# Reading an antibody interface on an FMN-binding protein

The surface covered by this antibody Fv was mostly loops, with stretches of helix and a little strand beside them. It belonged to an FMN-binding domain-containing protein from Eubacteriales, and the sequence here may be just one domain. Nothing was measured at the bench: every structure and binding effect was a computational prediction.

The target: MSVCLLVALTACGGTSQSKLQDGTYEGQSTPDSRGGYGIVKIEVKDGKIESAEFLQYNADGSLKDESYGKDSGEENYKKAQAALEASKQYAEKLVETQDVEKVDSITGATSSWKAFQEAAKDALAKAKGGK

The starting Fv: VH: EVQLVQSGAEVKKPGESLKISCKGSGYSFTNLIIGWVRQMPGKGLEWMGYIHFRLNFKRYSEKFKVQVTISADKSISTAYLQWSSLKASDTAMYYCARMTSGNSSDPYLDVWGQGTLVTVSS VL: DIVMTQTPLSLSVTPGQPASISCRSSQSSDDDDEPLFAHWYLQKPGQSPQLLIYETSNRFSGVPDRFSGSGSGTDFTLKISRVEAEDVGVYYCMQPYSDSTTFGQGTKVEIK

Structure prediction before any mutation:
């Protein structure tokens, strides 16, 4: 086959970008030194990310919610909650940009960003026909 | 009440293998996380690393990364610490502890096992 | 790398008198969105360590209110307002980091 058509022998054809397969996918980050981790859920329709959700978990497997950081004192609680709130933007930015590499870290939510990056890449790999 | 019960004291010779255990009881959660702590005779506490049972993920401190293997069997709520070839310098008390954060952002060790004394001598 | 320095290393206290133990980290956190904390543990003679204070100032369940913790940045303090005989043992501070966790060398508290 020609270079472009012969490269399509792998079903997707292009070398720079694989199409996402329609469906729902879940990716998970590895736990950090504190045992916390993140999960990204994506829905793919027509080869595009239709929706995304980022959930963050404490070491004990409980969801990071309004209680996250509550025992850490008032100033640290505010920082923990601000980080959690800011990190909601990561899933939104993934849907907006369609490219996890264009989702930049937000000041005060850098650890969440690392977990998001790992979990989102894991979900996207599954959407590209990986495991 | 949550308890961590460790296997009994061990007397070994250099070069022998060893696997010690830490079993959780009174605990119904699948997200058990067990850390390991070494205390050499007359010395302080040293962090070794942890294992997350549900995720089967382990993290070692750099000092212990190649010296021991941390593992778990979540079906019986048991963590293990293992040496393939013991050295005299492995003589120490070994504690397991449950690592939790609860509502805090910074994990701590809230439940401790009774310790397993490992003695390695000729 | 990171060293947690406790002072004093040994403390001899008359019953009913206060005690104070300091813990200093050799560096601030390597993650600017994760503030530094210290946890405090007591190892009584012949026993396993037990948690006293988590995240600098929070008493763990069942810990008497004569124990208090404080600190910020790299400097942390454990105070016992009135030392009792059951308080003898070795006190350790601990500080988790994003890629490591470190104990202090310990402070032995005795009754004189």

We will mark binder residues H: for the heavy chain and L: for the light, and leave target residues without a prefix. Numbering is sequential along each chain.

At the start, CDR-H2 lay against the target loop around P31 and reached Y37 and A59. CDR-H3 and CDR-L1 each formed a salt bridge with R34. CDR-L1 also touched G108 and S111, while CDR-L2 met D71 and S72. Each variant was built on the best design so far, the current lead, and compared with it.

## 1. Position H:52

With H to N at position H:52, the Fv was expected to be a far stronger binder. Both side chains hydrogen-bonded to the backbone of A59, so that bond alone did not explain the gain. Elsewhere, CDR-H2 gave up some contacts, while CDR-L1 gained bonds to G108 and R34. Perhaps the smaller amide let the Fv settle more comfortably. This variant became the current lead.

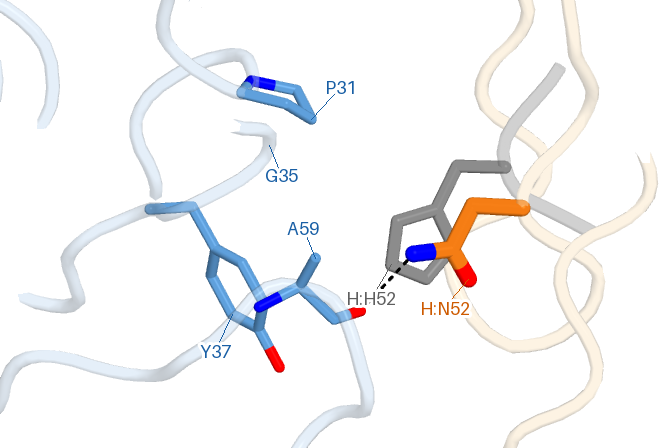
H to N at position H:52, with the old side chain gray, the new one orange, and target residues P31, G35, Y37 and A59 blue. The close-ups each come from a single predicted structure, whose polar contacts are dashed; the text counts only contacts that most of the models share.

## 2. Positions H:57 and H:59

Pairing F to L at position H:57 with R to L at position H:59 gave what was expected to be a far weaker binder. H:L57 still rested against P31, as the phenylalanine had. But H:R59 had hydrogen-bonded to the backbone of P31 and D32, and leucine, whose side chain cannot do that, made no lasting contact. That loss was the likelier cause, although the replacements were not separated.

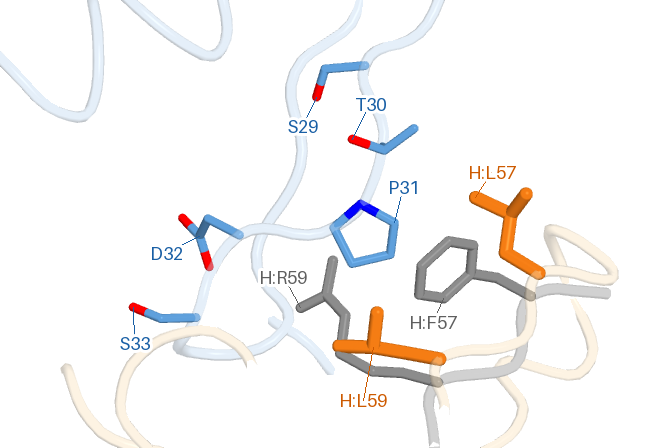
F to L at position H:57 and R to L at position H:59, beside target residues S29 through S33.

## 3. Position H:105

S to V at position H:105 was expected to make a stronger binder. Serine had touched Y68 and hydrogen-bonded to S72. Valine lay against both Y68 and R34, and bonded to S72 through its backbone. Its branched, nonpolar side chain plausibly suited the tyrosine ring and the arginine's hydrocarbon stem. Despite some lost CDR-L1 contacts, it was carried forward.

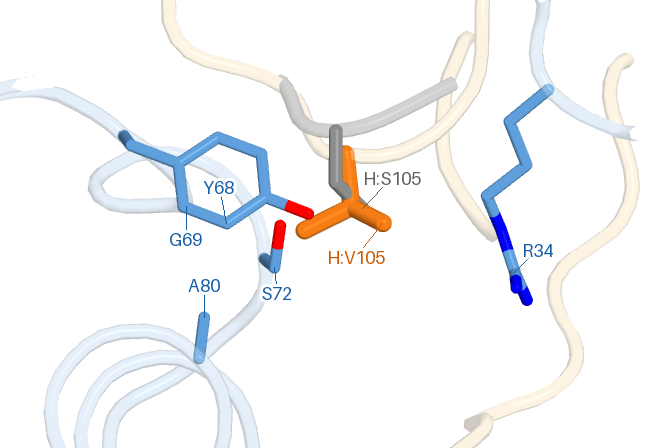
S to V at position H:105, with target residues R34, Y68 and S72.

## 4. Positions H:102 and H:103

G to D at position H:102 came with N to Y at position H:103, and a much weaker binder was expected. Glycine had only grazed D60; the aspartate's backbone bonded to S67, which the tyrosine also touched. The pose shifted, and the backbone bond to G69 disappeared, along with contacts from H:I33, H:R54 and H:L55. Losing glycine's flexibility, or bringing an acid near D60, may have been responsible. Neither replacement was kept.

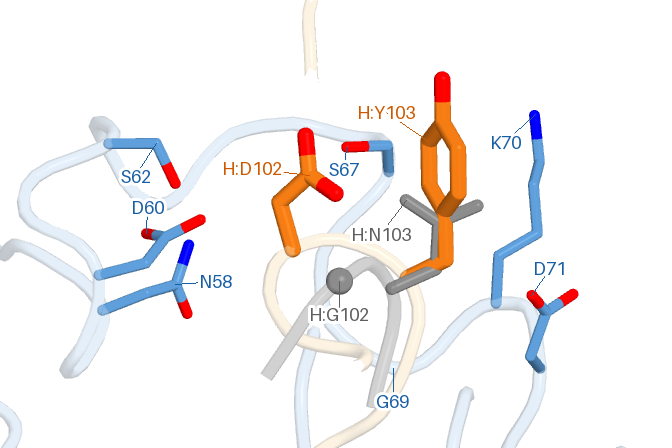
G to D at position H:102 and N to Y at position H:103, among target residues D60, S67, G69, K70 and D71.

## 5. Position L:97

After Y to S at position L:97, predicted binding was about the same. Tyrosine had leaned on R34, whereas serine made a backbone-to-backbone hydrogen bond with it. Heavy-chain contacts were both gained and lost, apparently an even trade, and the current lead stood.

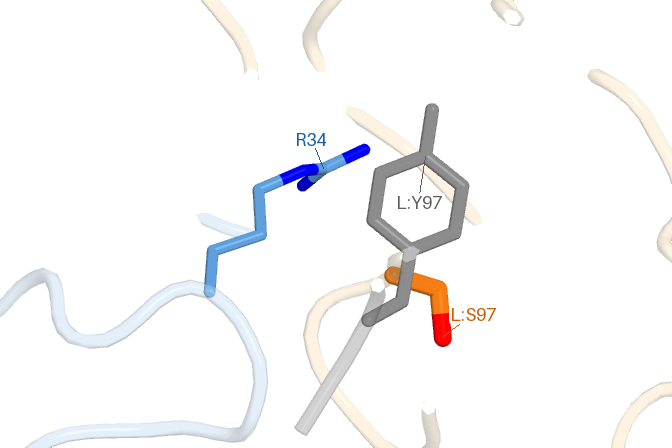
Y to S at position L:97 near target R34, with the old binder laid onto the new pose.

## 6. Position H:103

On its own, N to Y at position H:103 was expected to give a comparable binder and was not retained. The ring added contact with S67, and the backbone bonds to G69, K70 and D71 all survived. This position seemed to work mainly through its backbone. That pointed to H:D102, alone or combined with the tyrosine, as the trouble in variant 4.

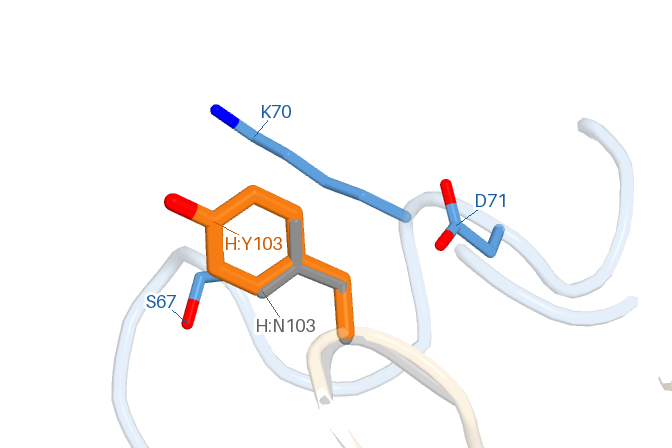
N to Y at position H:103, beside target residues S67, K70 and D71.

## 7. Position L:96

A stronger binder was expected from P to I at position L:96. Proline had scarcely reached S33, but isoleucine nestled against both S33 and R34. H:Y50 and H:R54 also gained contacts, though other heavy-chain contacts lapsed. The longer nonpolar side chain probably filled space along this target loop, and it joined the current lead.

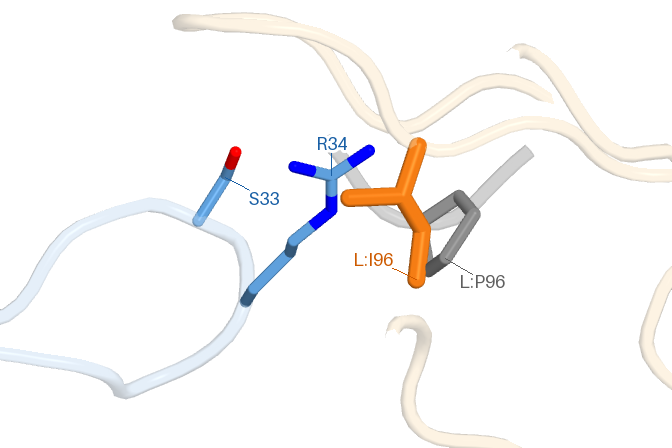
P to I at position L:96 near target S33 and R34, with the old binder laid onto the new pose.

## 8. Positions H:103 and L:34

Combining N to Y at position H:103 with E to D at position L:34 left expected binding essentially unchanged. Tyrosine reproduced the asparagine's contacts. The shorter acid kept the salt bridge to R34 but lost the glutamate's hydrogen bonds to S111, suggesting that those were dispensable here. The pair was set aside.

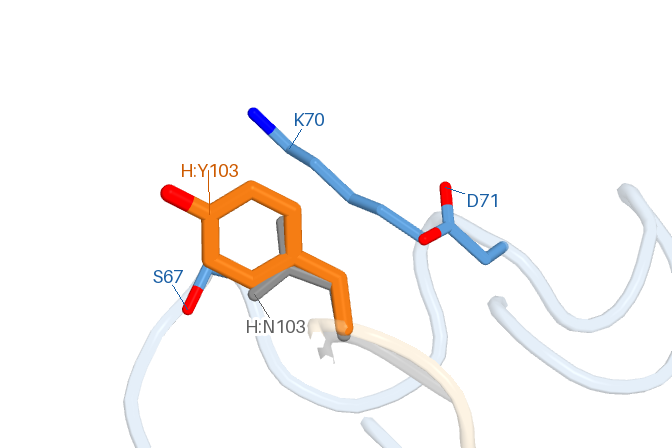
N to Y at position H:103, with target residues S67, K70 and D71.

## 9. Positions L:34 and L:97

The variant with E to D at position L:34 and Y to S at position L:97 was expected to be a stronger binder. Aspartate again held R34 and released S111. L:Y97 had no persistent contact in the current lead, and serine only brushed S33 and R34. New contacts appeared elsewhere: H:Y50 with G35, H:R59 with S33, and L:D31 with the backbone of G108.

The smaller side chains may have let neighboring loops fit better. Each had appeared earlier in a neutral variant, so neither could take the credit alone. Both were carried forward.

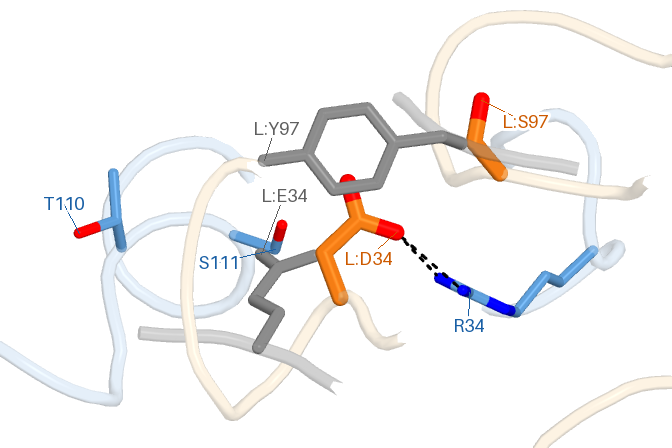
E to D at position L:34 and Y to S at position L:97, with target residues R34, T110 and S111.

## 10. Position L:98

S to E at position L:98 was expected to yield neither a stronger nor a weaker binder. Glutamate preserved the serine's contacts with D32 and S33, adding a hydrogen bond to S111 and a salt bridge to K114. Meanwhile, L:D33 lost a backbone bond to G108. That loss, or the cost of stripping water from a charge, may have canceled the benefit. Serine stayed.

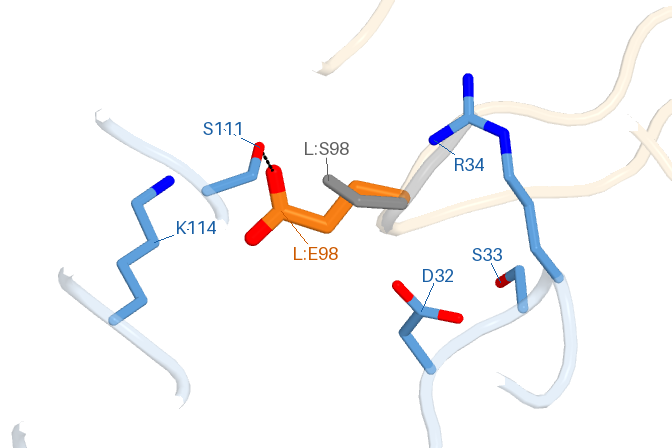
S to E at position L:98, with target residues D32, S33, R34, S111 and K114.

## 11. Position H:33

An equivalent binder was expected from I to L at position H:33. Either isomer sat against A59, whose small nonpolar surface seemed indifferent to the branching. H:Y50 lost touch with G35, and the current lead was unchanged.

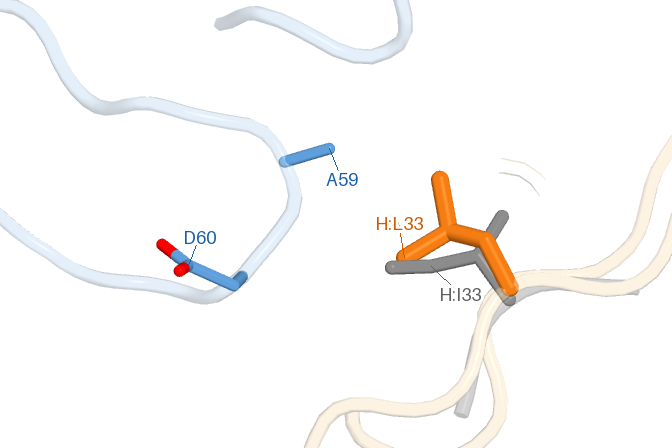
I to L at position H:33, beside target residues A59 and D60.

## 12. Position L:97

S to N at position L:97 made little difference to predicted binding and was not adopted. Like serine, asparagine only skimmed S33 and R34. Hydrogen bonds to S33 were lost from H:R59, L:S98 and L:D99 and gained from L:T101, with no evident net effect.

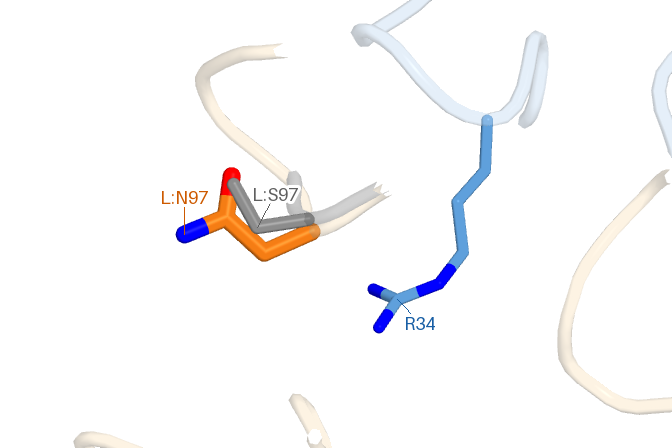
S to N at position L:97, near target R34.

## 13. Positions H:55 and L:34

With L to R at position H:55 and D to Y at position L:34, the Fv was expected to be a weaker binder. Arginine kept the leucine's contact with Y37 and added a hydrogen bond, but H:R54 lost its bonds to Y37 and A59. Tyrosine touched R34 and A80 and bonded to Y68, at the expense of the aspartate's salt bridge. L:D31 picked up a bridge to R34, so lost charge pairing was an incomplete explanation. Either replacement could have contributed, and both were dropped.

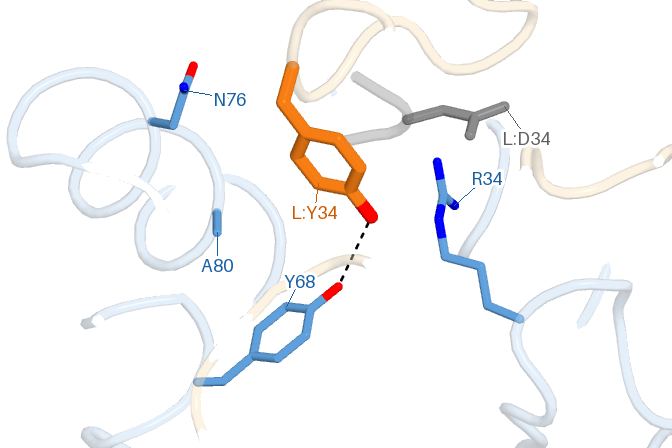
D to Y at position L:34 among target R34, Y68, N76 and A80, with the old binder laid onto the new pose.

## 14. Position L:55

E to Q at position L:55 was expected to produce a weaker binder. Glutamine remained against S72 but lost the hydrogen bond, perhaps because a neutral amide is a poorer acceptor than a carboxylate. CDR-H3 found some new contacts, but H:N103 lost its backbone pairing with K70 and D71. The current lead kept its glutamate.

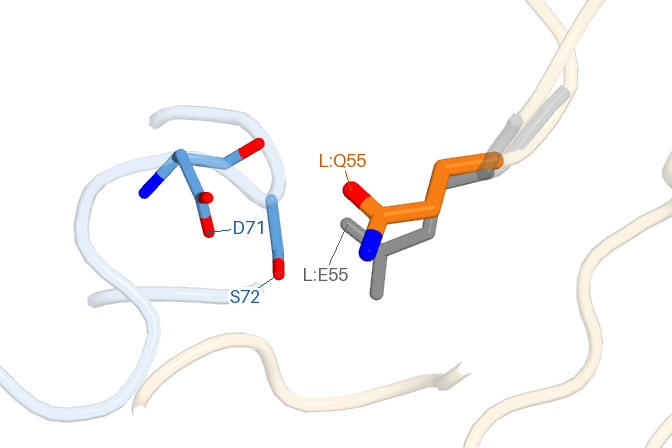
E to Q at position L:55, beside target residues D71 and S72.

## 15. Position H:107

For P to V at position H:107, the expectation was a weaker binder. Both residues lay against R34, and their neighbors even gained contacts, so the contacts did not explain the result. Proline, which stayed, may have helped hold CDR-H3 in shape.

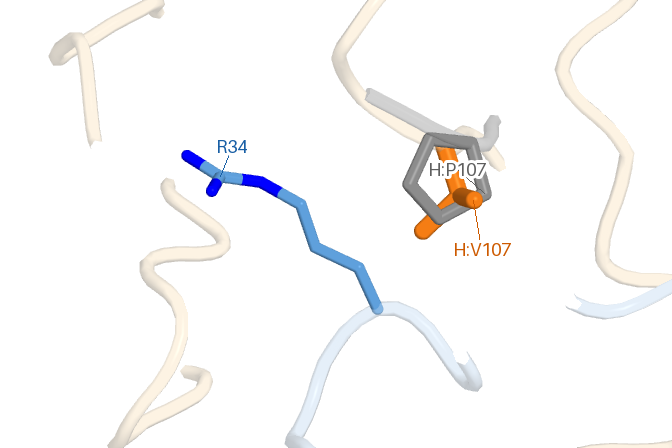
P to V at position H:107, next to target R34.

## 16. Position H:106

D to R at position H:106 gave a variant expected to be a weaker binder. Aspartate had formed a salt bridge with R34. Arginine still touched that residue but set positive charge beside positive charge, the likely reason for the decline. L:D31 also lost its hold on G108, and the replacement was discarded.

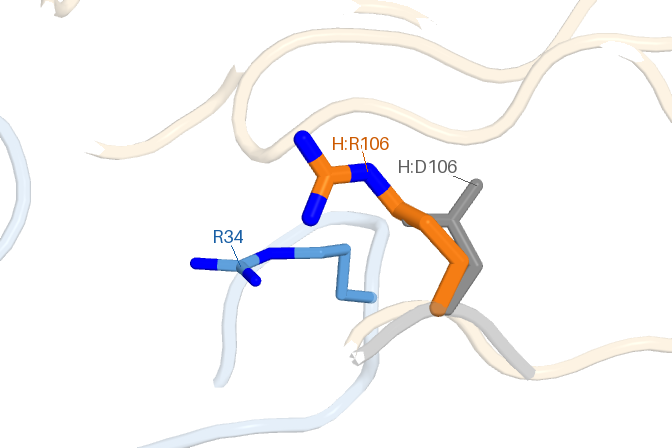
D to R at position H:106, next to target R34.

## What this target wanted from a binder

The best design overall was variant 9, carrying H:N52, H:V105, L:D34, L:I96 and L:S97. It was expected to be a far stronger binder than the start, and its interface was modeled with confidence.

Its sequence: VH: EVQLVQSGAEVKKPGESLKISCKGSGYSFTNLIIGWVRQMPGKGLEWMGYINFRLNFKRYSEKFKVQVTISADKSISTAYLQWSSLKASDTAMYYCARMTSGNSVDPYLDVWGQGTLVTVSS VL: DIVMTQTPLSLSVTPGQPASISCRSSQSSDDDDDPLFAHWYLQKPGQSPQLLIYETSNRFSGVPDRFSGSGSGTDFTLKISRVEAEDVGVYYCMQISSDSTTFGQGTKVEIK

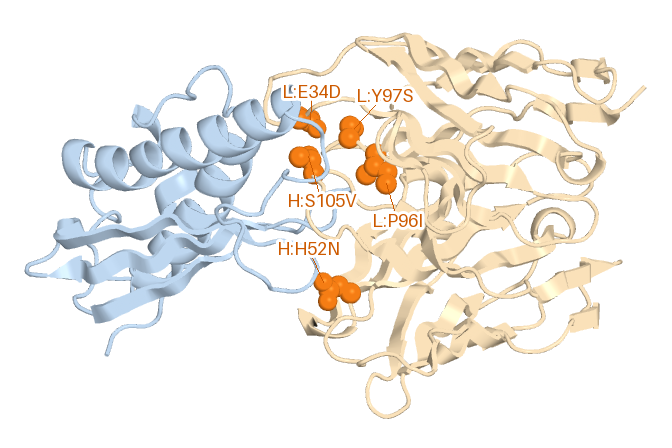
The whole final complex, with the target pale blue, the binder pale orange, and side chains that differ from the start as orange spheres.

The predictions favored surrounding R34 with acids at H:106 and L:34 and nonpolar side chains close by: valine at H:105, proline at H:107 and isoleucine at L:96. In CDR-H2, they favored a compact amide at H:52 for the backbone of A59, and keeping H:F57 and H:R59 together against the P31 loop.

The target stretch from G69 to S72 was held by backbone pairing at H:103 and a charged acceptor at L:55. The acidic run from L:D31 to L:D33 engaged K79 and G108 through S112, although those binder positions were never varied. The replacements tried alone at H:33, H:103, L:97 and L:98 were tolerated without predicted gain.

The predictions argued against positive charge at H:106, neutralizing L:E55, and exchanging H:P107 for valine. More tentatively, because these replacements came in pairs, they disfavored aspartate at H:102, leucine at H:59, and arginine at H:55 combined with tyrosine at L:34. An extra contact did not reliably improve predicted binding; the favored replacements kept a position's main partner while adjusting the size and shape of its side chain.